Engineer: The target is an acyl dehydratase from Pseudomonadota, possibly just one domain of it.

Target sequence: MELDRSLVGSATAPFVVEVEKGAIRAFADAIGDDNRLARDEDFARSKGYGGLVAPPTFPASFRPPERQPWLLGLDEGRILAGEQYFKYARPVVSGDVLTCRLHFVRVDEKAGRSGAMLLVVQELRAADAHGDLVVANGRVVIYRAAGRLPAA

Starting nanobody: QVQLQESGGGLVQAGGSLRLSCAASGRTISTMGVGWYRQAPGKEREFVATITSSGRTNYADSVKGRFTISRDNAKNTVYLQMNSLKPEDTAVYYCAAMDIYDDDTGGTIHIKFYWGQGTQVTVSS

Folding the sequences together gives this model.
Amino acid sequence: MELDRSLVGSATAPFVVEVEKGAIRAFADAIGDDNRLARDEDFARSKGYGGLVAPPTFPASFRPPERQPWLLGLDEGRILAGEQYFKYARPVVSGDVLTCRLHFVRVDEKAGRSGAMLLVVQELRAADAHGDLVVANGRVVIYRAAGRLPAA
Amino acid sequence: QVQLQESGGGLVQAGGSLRLSCAASGRTISTMGVGWYRQAPGKEREFVATITSSGRTNYADSVKGRFTISRDNAKNTVYLQMNSLKPEDTAVYYCAAMDIYDDDTGGTIHIKFYWGQGTQVTVSS
């Protein structure tokens, strides 16, 4: 199935992420981040933060409860992780309750060695209880040309 | 830029062993996490194993105790030792390197994935 480009500019329904201390610590452990701000709440508060400070890539763990509409019906075998980016208005801290939406921003076309591929540019936007943006997390996936296996 | 090249795939009988290699060129991958993934026809690419730049490893439950990921930074290469192979391990195996860097001028954090072209592993019963 081909990507429906008419959906560019749409977004998912909102979903809530409650940022828990244990989730921050588990993420920091998994990526080998020894930053004291992510592990020592008293230290983080002494530096003026409202709780543990999440590692900079932590928003990558924010998962929509349902698959985004623009990926429905696509061939899962043709979907690859491409790249991500994170733009902060402020750090994510434990105790944050964030309302998130994943936006379908654009599609870029690229020629690849295995044929044409599409770069599906998505952006997760996480806002606080006041509606102020906290972080924008770009999530670029690749949609490869149909049906080819790599040469053995 | 990083180019990844897998090798070591082939046909093997159940219970056998293979060692896959993922050689990187263009840049050192010593500061990157590297993983192995596999894909059977019509299915999404599934996680097999990862190794961080510091050498921490993680495995899918289906391969724990049978597969071992390792890295040799001097050779800019990551390996997957596959023992006690089963027909359900049949797939194309891909390596991927994950580079995390800060855009110093813009203050943006980036995660960039580099994918290899894959190598076929076929396990006959």

Where is the site?

Analyst: Mainly along the target's L80 to Y88 strand, which pairs backbone to backbone with the binder's CDR3, and at nearby target residues P56 and T57. Numbering is sequential along each chain, not an antibody scheme. Every structure and outcome here is computed, and none has been measured.

Engineer: Is binding gained or reduced with T108->I, I109->W and F113->W in the binder?

Analyst: Predicted to be reduced. Originally these CDR3 residues rest against target K87, P56/F86 and A81/G82, respectively. The mutant has no reliable pose; the tryptophans may be too bulky.

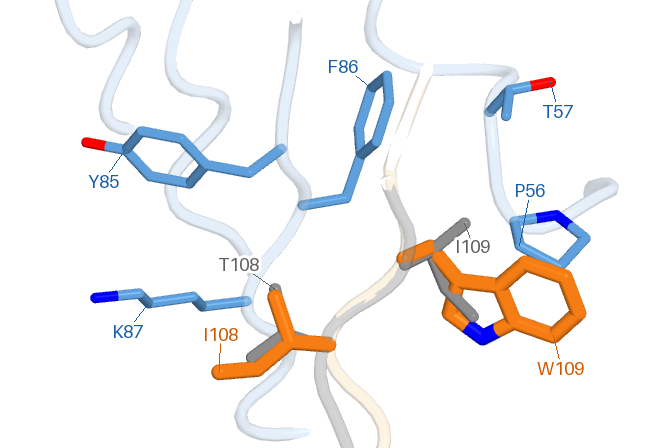
I109->W and T108->I near target P56, F86 and K87, with old side chains gray, new ones orange and target residues blue. Here and below, any dashes link polar atoms that lie close in one sampled model; only those that persist from model to model count as bonds in the text.

Engineer: Tell me what T52->L, T108->W and I111->Y do to binding.

Analyst: They severely compromise predicted binding. Beforehand, CDR2's T52 grazes target A30, T108 meets target K87, and I111 nestles against target T57, Q84 and F86. The mutant cannot be placed confidently, perhaps because larger side chains crowd the interface.

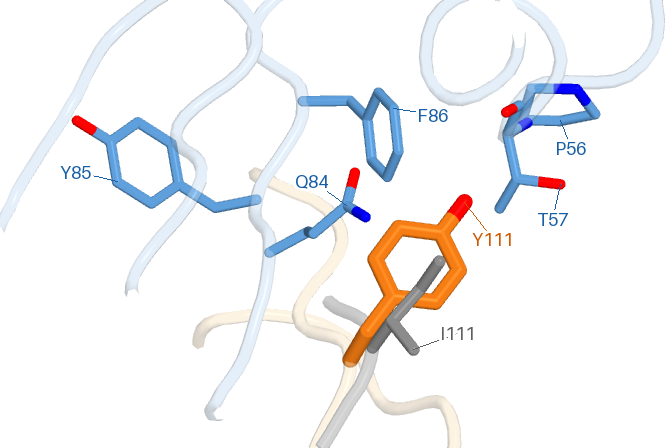
I111->Y, overlaid on the earlier pose, near target T57, Q84 and F86.

Engineer: Do S53->A, D99->E and Y101->K strengthen or weaken the complex?

Analyst: They greatly weaken it in the model. None of the original residues, in CDR2 and CDR3, steadily touches the target, and the mutant's pose is uncertain, so contacts don't explain this.

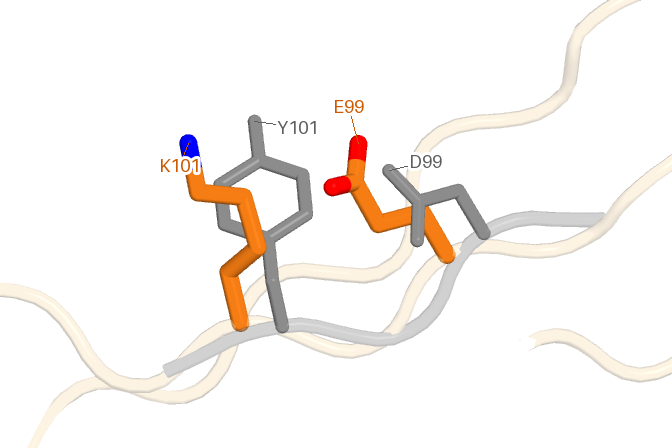
Y101->K and D99->E, with no target residue close enough to draw.

Engineer: Suppose R56->K and T108->E are introduced. What happens?

Analyst: Little change is expected, so the start remains the incumbent. In CDR2, lysine keeps arginine's hydrogen bond to the target's D29 backbone. Glutamate keeps the contact with target K87 and adds a salt bridge, without evident net benefit.

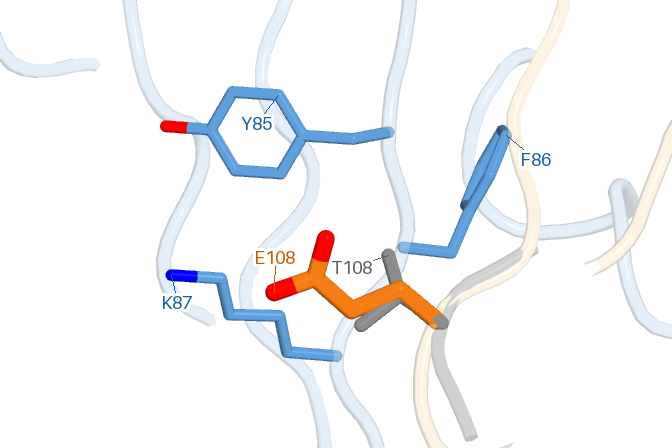
T108->E beside target Y85, F86 and K87.

Engineer: Briefly: R56->Y, I111->Y, F113->T and binding?

Analyst: Impaired, by prediction. The old residues engage target D29 and the strand at G82 and Q84; the mutant finds no dependable pose. Enlarging one strand-facing side chain while shrinking another may spoil the fit.

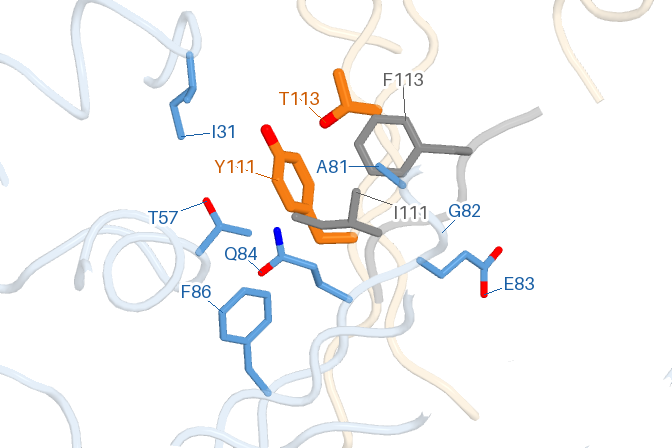
I111->Y and F113->T near target T57, G82, Q84 and F86.

Engineer: Is the mutant with R56->G and F113->Y predicted to bind better or worse?

Analyst: Predicted far better, and it becomes the incumbent. Tyrosine keeps phenylalanine's packing against target A81 and G82 and the backbone bond to G82. It adds packing against target E83 and a hydrogen bond to target Q84, plausibly through its hydroxyl. Glycine gives up the bond to target D29, while binder T52 settles against target I31 and binder K112 eases off target E83. Neither edit alone can be credited.

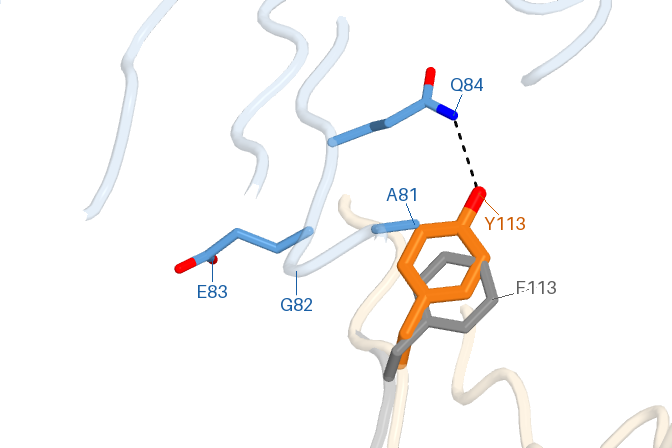
F113->Y beside target A81, G82, E83 and Q84.

Engineer: Is binding gained or reduced with G107->A and T108->I?

Analyst: Reduced, in the model. Glycine grazes target F86, and alanine only brushes that residue and its neighbours. Isoleucine lies against target K87 as threonine does, and binder T52 gains contact with target G32. These contacts leave the decline unexplained.

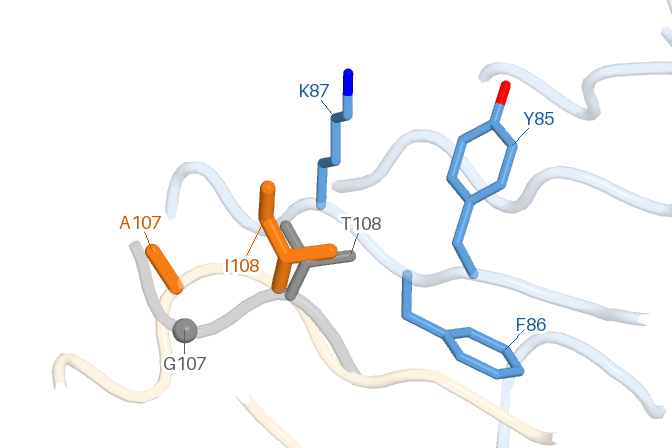
T108->I and G107->A near target Y85, F86 and K87.

Engineer: Tell me how K112->H and Y113->K affect binding.

Analyst: Predicted binding is badly compromised. In the incumbent, K112 only skims target G82 and E83, whereas Y113 engages target A81 through Q84. No trustworthy pose emerges; flexible lysine may be a poor substitute for the ring.

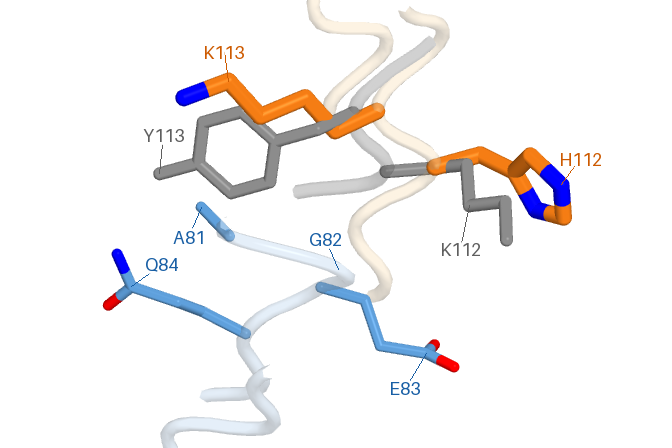
Y113->K and K112->H, overlaid on the earlier pose, near target A81 through Q84.

Engineer: Do H110->T, I111->S and Y113->T strengthen or weaken the complex?

Analyst: They sharply weaken the modelled complex. Binder H110 lightly touches target Q84 and Y85, while I111 and Y113 cover much of the strand. The mutant's placement is unresolved, but small polar replacements probably bury less surface.

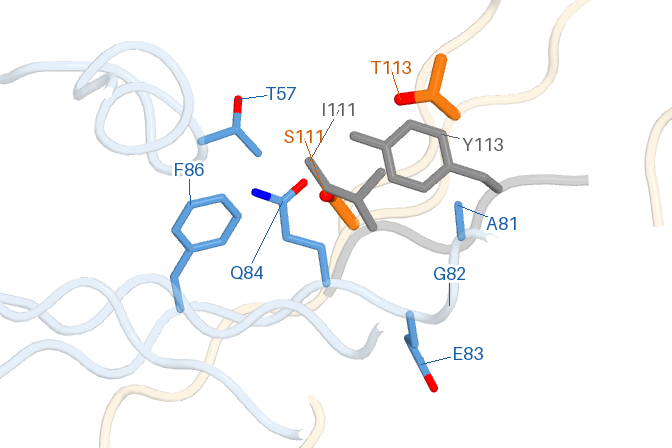
I111->S and Y113->T near target T57, G82, Q84 and F86.

Engineer: Suppose I111->T and Y113->S go in. What follows?

Analyst: Binding is expected to weaken greatly, with no convincing pose. The old residues make backbone bonds to target Q84 and G82. The replacements could in principle make those too, suggesting that pairing needs support from side-chain packing.

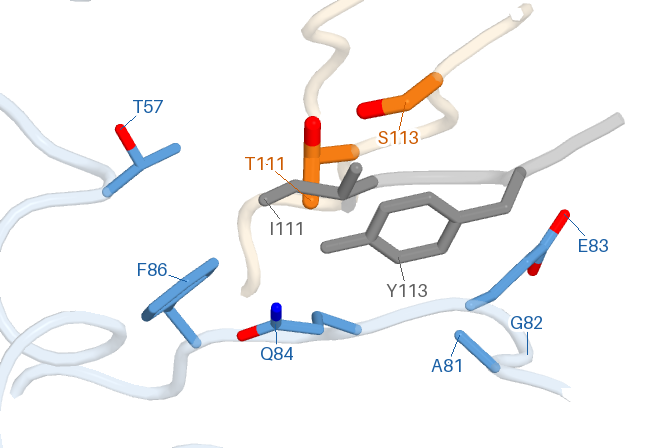
I111->T and Y113->S near target T57, G82, Q84 and F86.

Engineer: Briefly: T52->M, T108->E, Y113->Q and binding?

Analyst: Heavily impaired, by prediction. The old residues touch target I31, K87 and A81 through Q84; the new contacts are uncertain. Since the earlier mutant with T108->E holds steady, the lost ring or longer methionine seems the likelier cause.

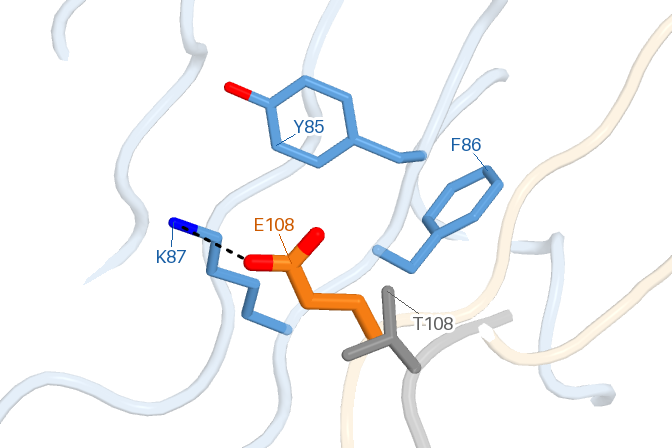
T108->E near target Y85, F86 and K87.

Engineer: Is the mutant with I100->R, G107->N and T108->F predicted to bind better or worse?

Analyst: Predicted better, making it the incumbent. N107 turns a glancing contact into a backbone hydrogen bond with target Y88. F108 reaches target Y85 as well as K87, an aromatic ring and a long side chain that should suit phenylalanine. R100 only brushes target P56 and T57, giving up isoleucine's packing. Elsewhere, binder I109 gains target Y88 and binder H110 hydrogen-bonds to target E83, though binder I111 loses its packing. The edits share the credit.

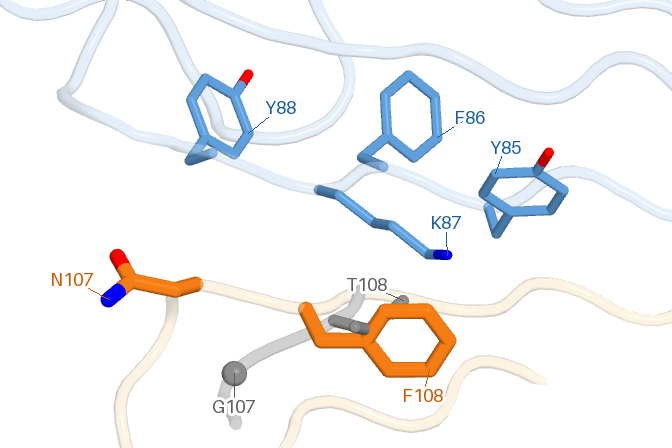
T108->F and G107->N beside target Y85, F86, K87 and Y88.

Engineer: Is binding gained or reduced with M32->F, R100->E and F108->T?

Analyst: Greatly reduced, the model predicts. CDR1 position 32 has no steady contact either way, E100 still grazes target T57, and T108 still meets target Y85 and K87. Binder H110 gains packing against target Y85, but Y113 loses its bond to target Q84. That loss or the charge reversal may contribute.

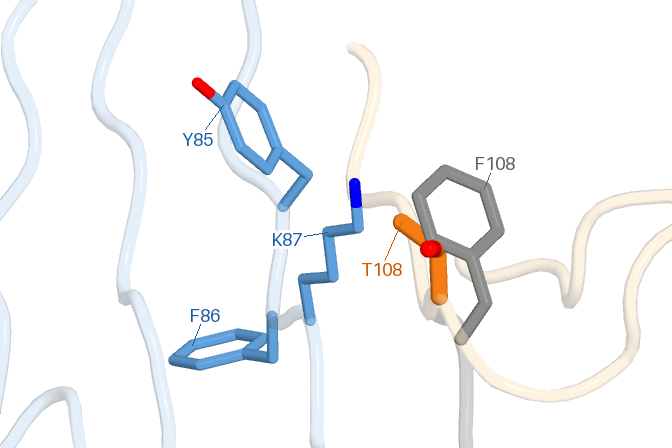
F108->T near target Y85, F86 and K87.

Engineer: Tell me what R100->N and I109->T do to binding.

Analyst: They are predicted to compromise it severely. R100 sits at the interface's fringe, but I109 lies against target P56, F86 and Y88. The mutant lacks a credible pose; threonine may be too small and polar for that hydrophobic patch.

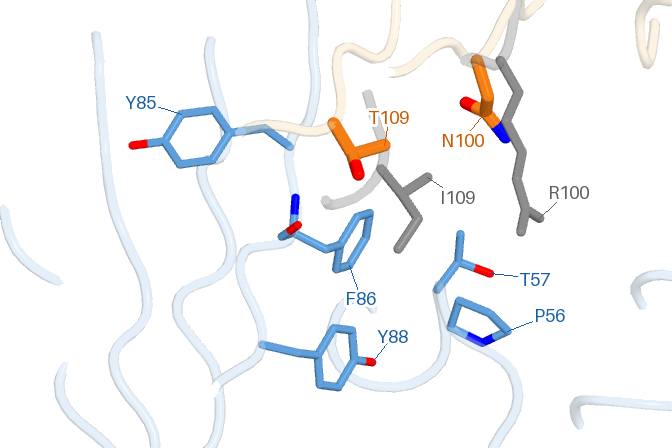
I109->T and R100->N, overlaid on the earlier pose, near target P56, T57, F86 and Y88.

Engineer: Do G33->T, T52->S and F108->T strengthen or weaken the complex?

Analyst: They weaken it in the model. CDR1 position 33 makes no steady contact before or after. S52 turns a light touch on target I31 into packing and a hydrogen bond, and I111 regains target F86. However, T108 merely skims target Y85 and K87, and H110 loses its bond to target E83, which may outweigh those gains.

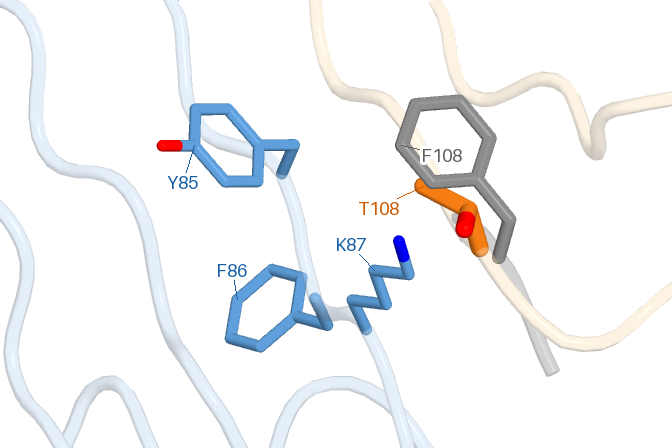
F108->T beside target Y85, F86 and K87.

Engineer: Which design is best overall?

Analyst: The one carrying R56->G, I100->R, G107->N, T108->F and F113->Y, predicted to be far better than the start, with a confidently modelled interface.

Its sequence: QVQLQESGGGLVQAGGSLRLSCAASGRTISTMGVGWYRQAPGKEREFVATITSSGGTNYADSVKGRFTISRDNAKNTVYLQMNSLKPEDTAVYYCAAMDRYDDDTGNFIHIKYYWGQGTQVTVSS

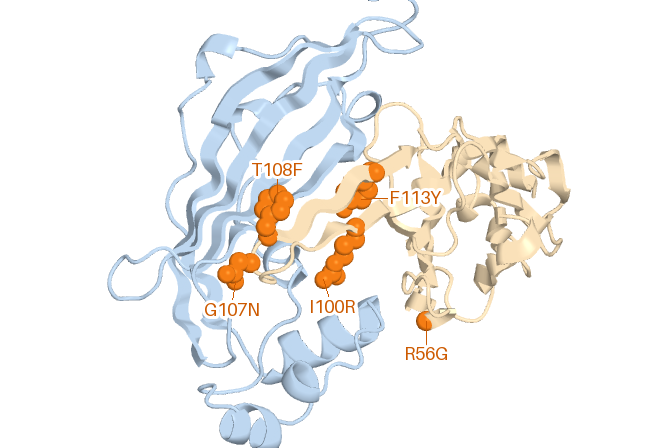
The whole final complex, with the target pale blue, the binder pale orange and side chains differing from the start as orange spheres.

Engineer: What does this target want from a binder?

Analyst: The predictions favor a CDR3 whose positions 107, 109, 111 and 113 pair with the backbone of target Y88, F86, Q84 and G82. They favor tyrosine at 113, hydrophobic isoleucines at 109 and 111, and asparagine at 107 beside an aromatic 108, with binder H110 and K112 as polar partners for target E83.

They disfavor small polar residues at 109, 111 or 113, losing the ring at 108 or 113, and oversized replacements along the strand. Because the edits come in groups, each single-position preference remains an inference.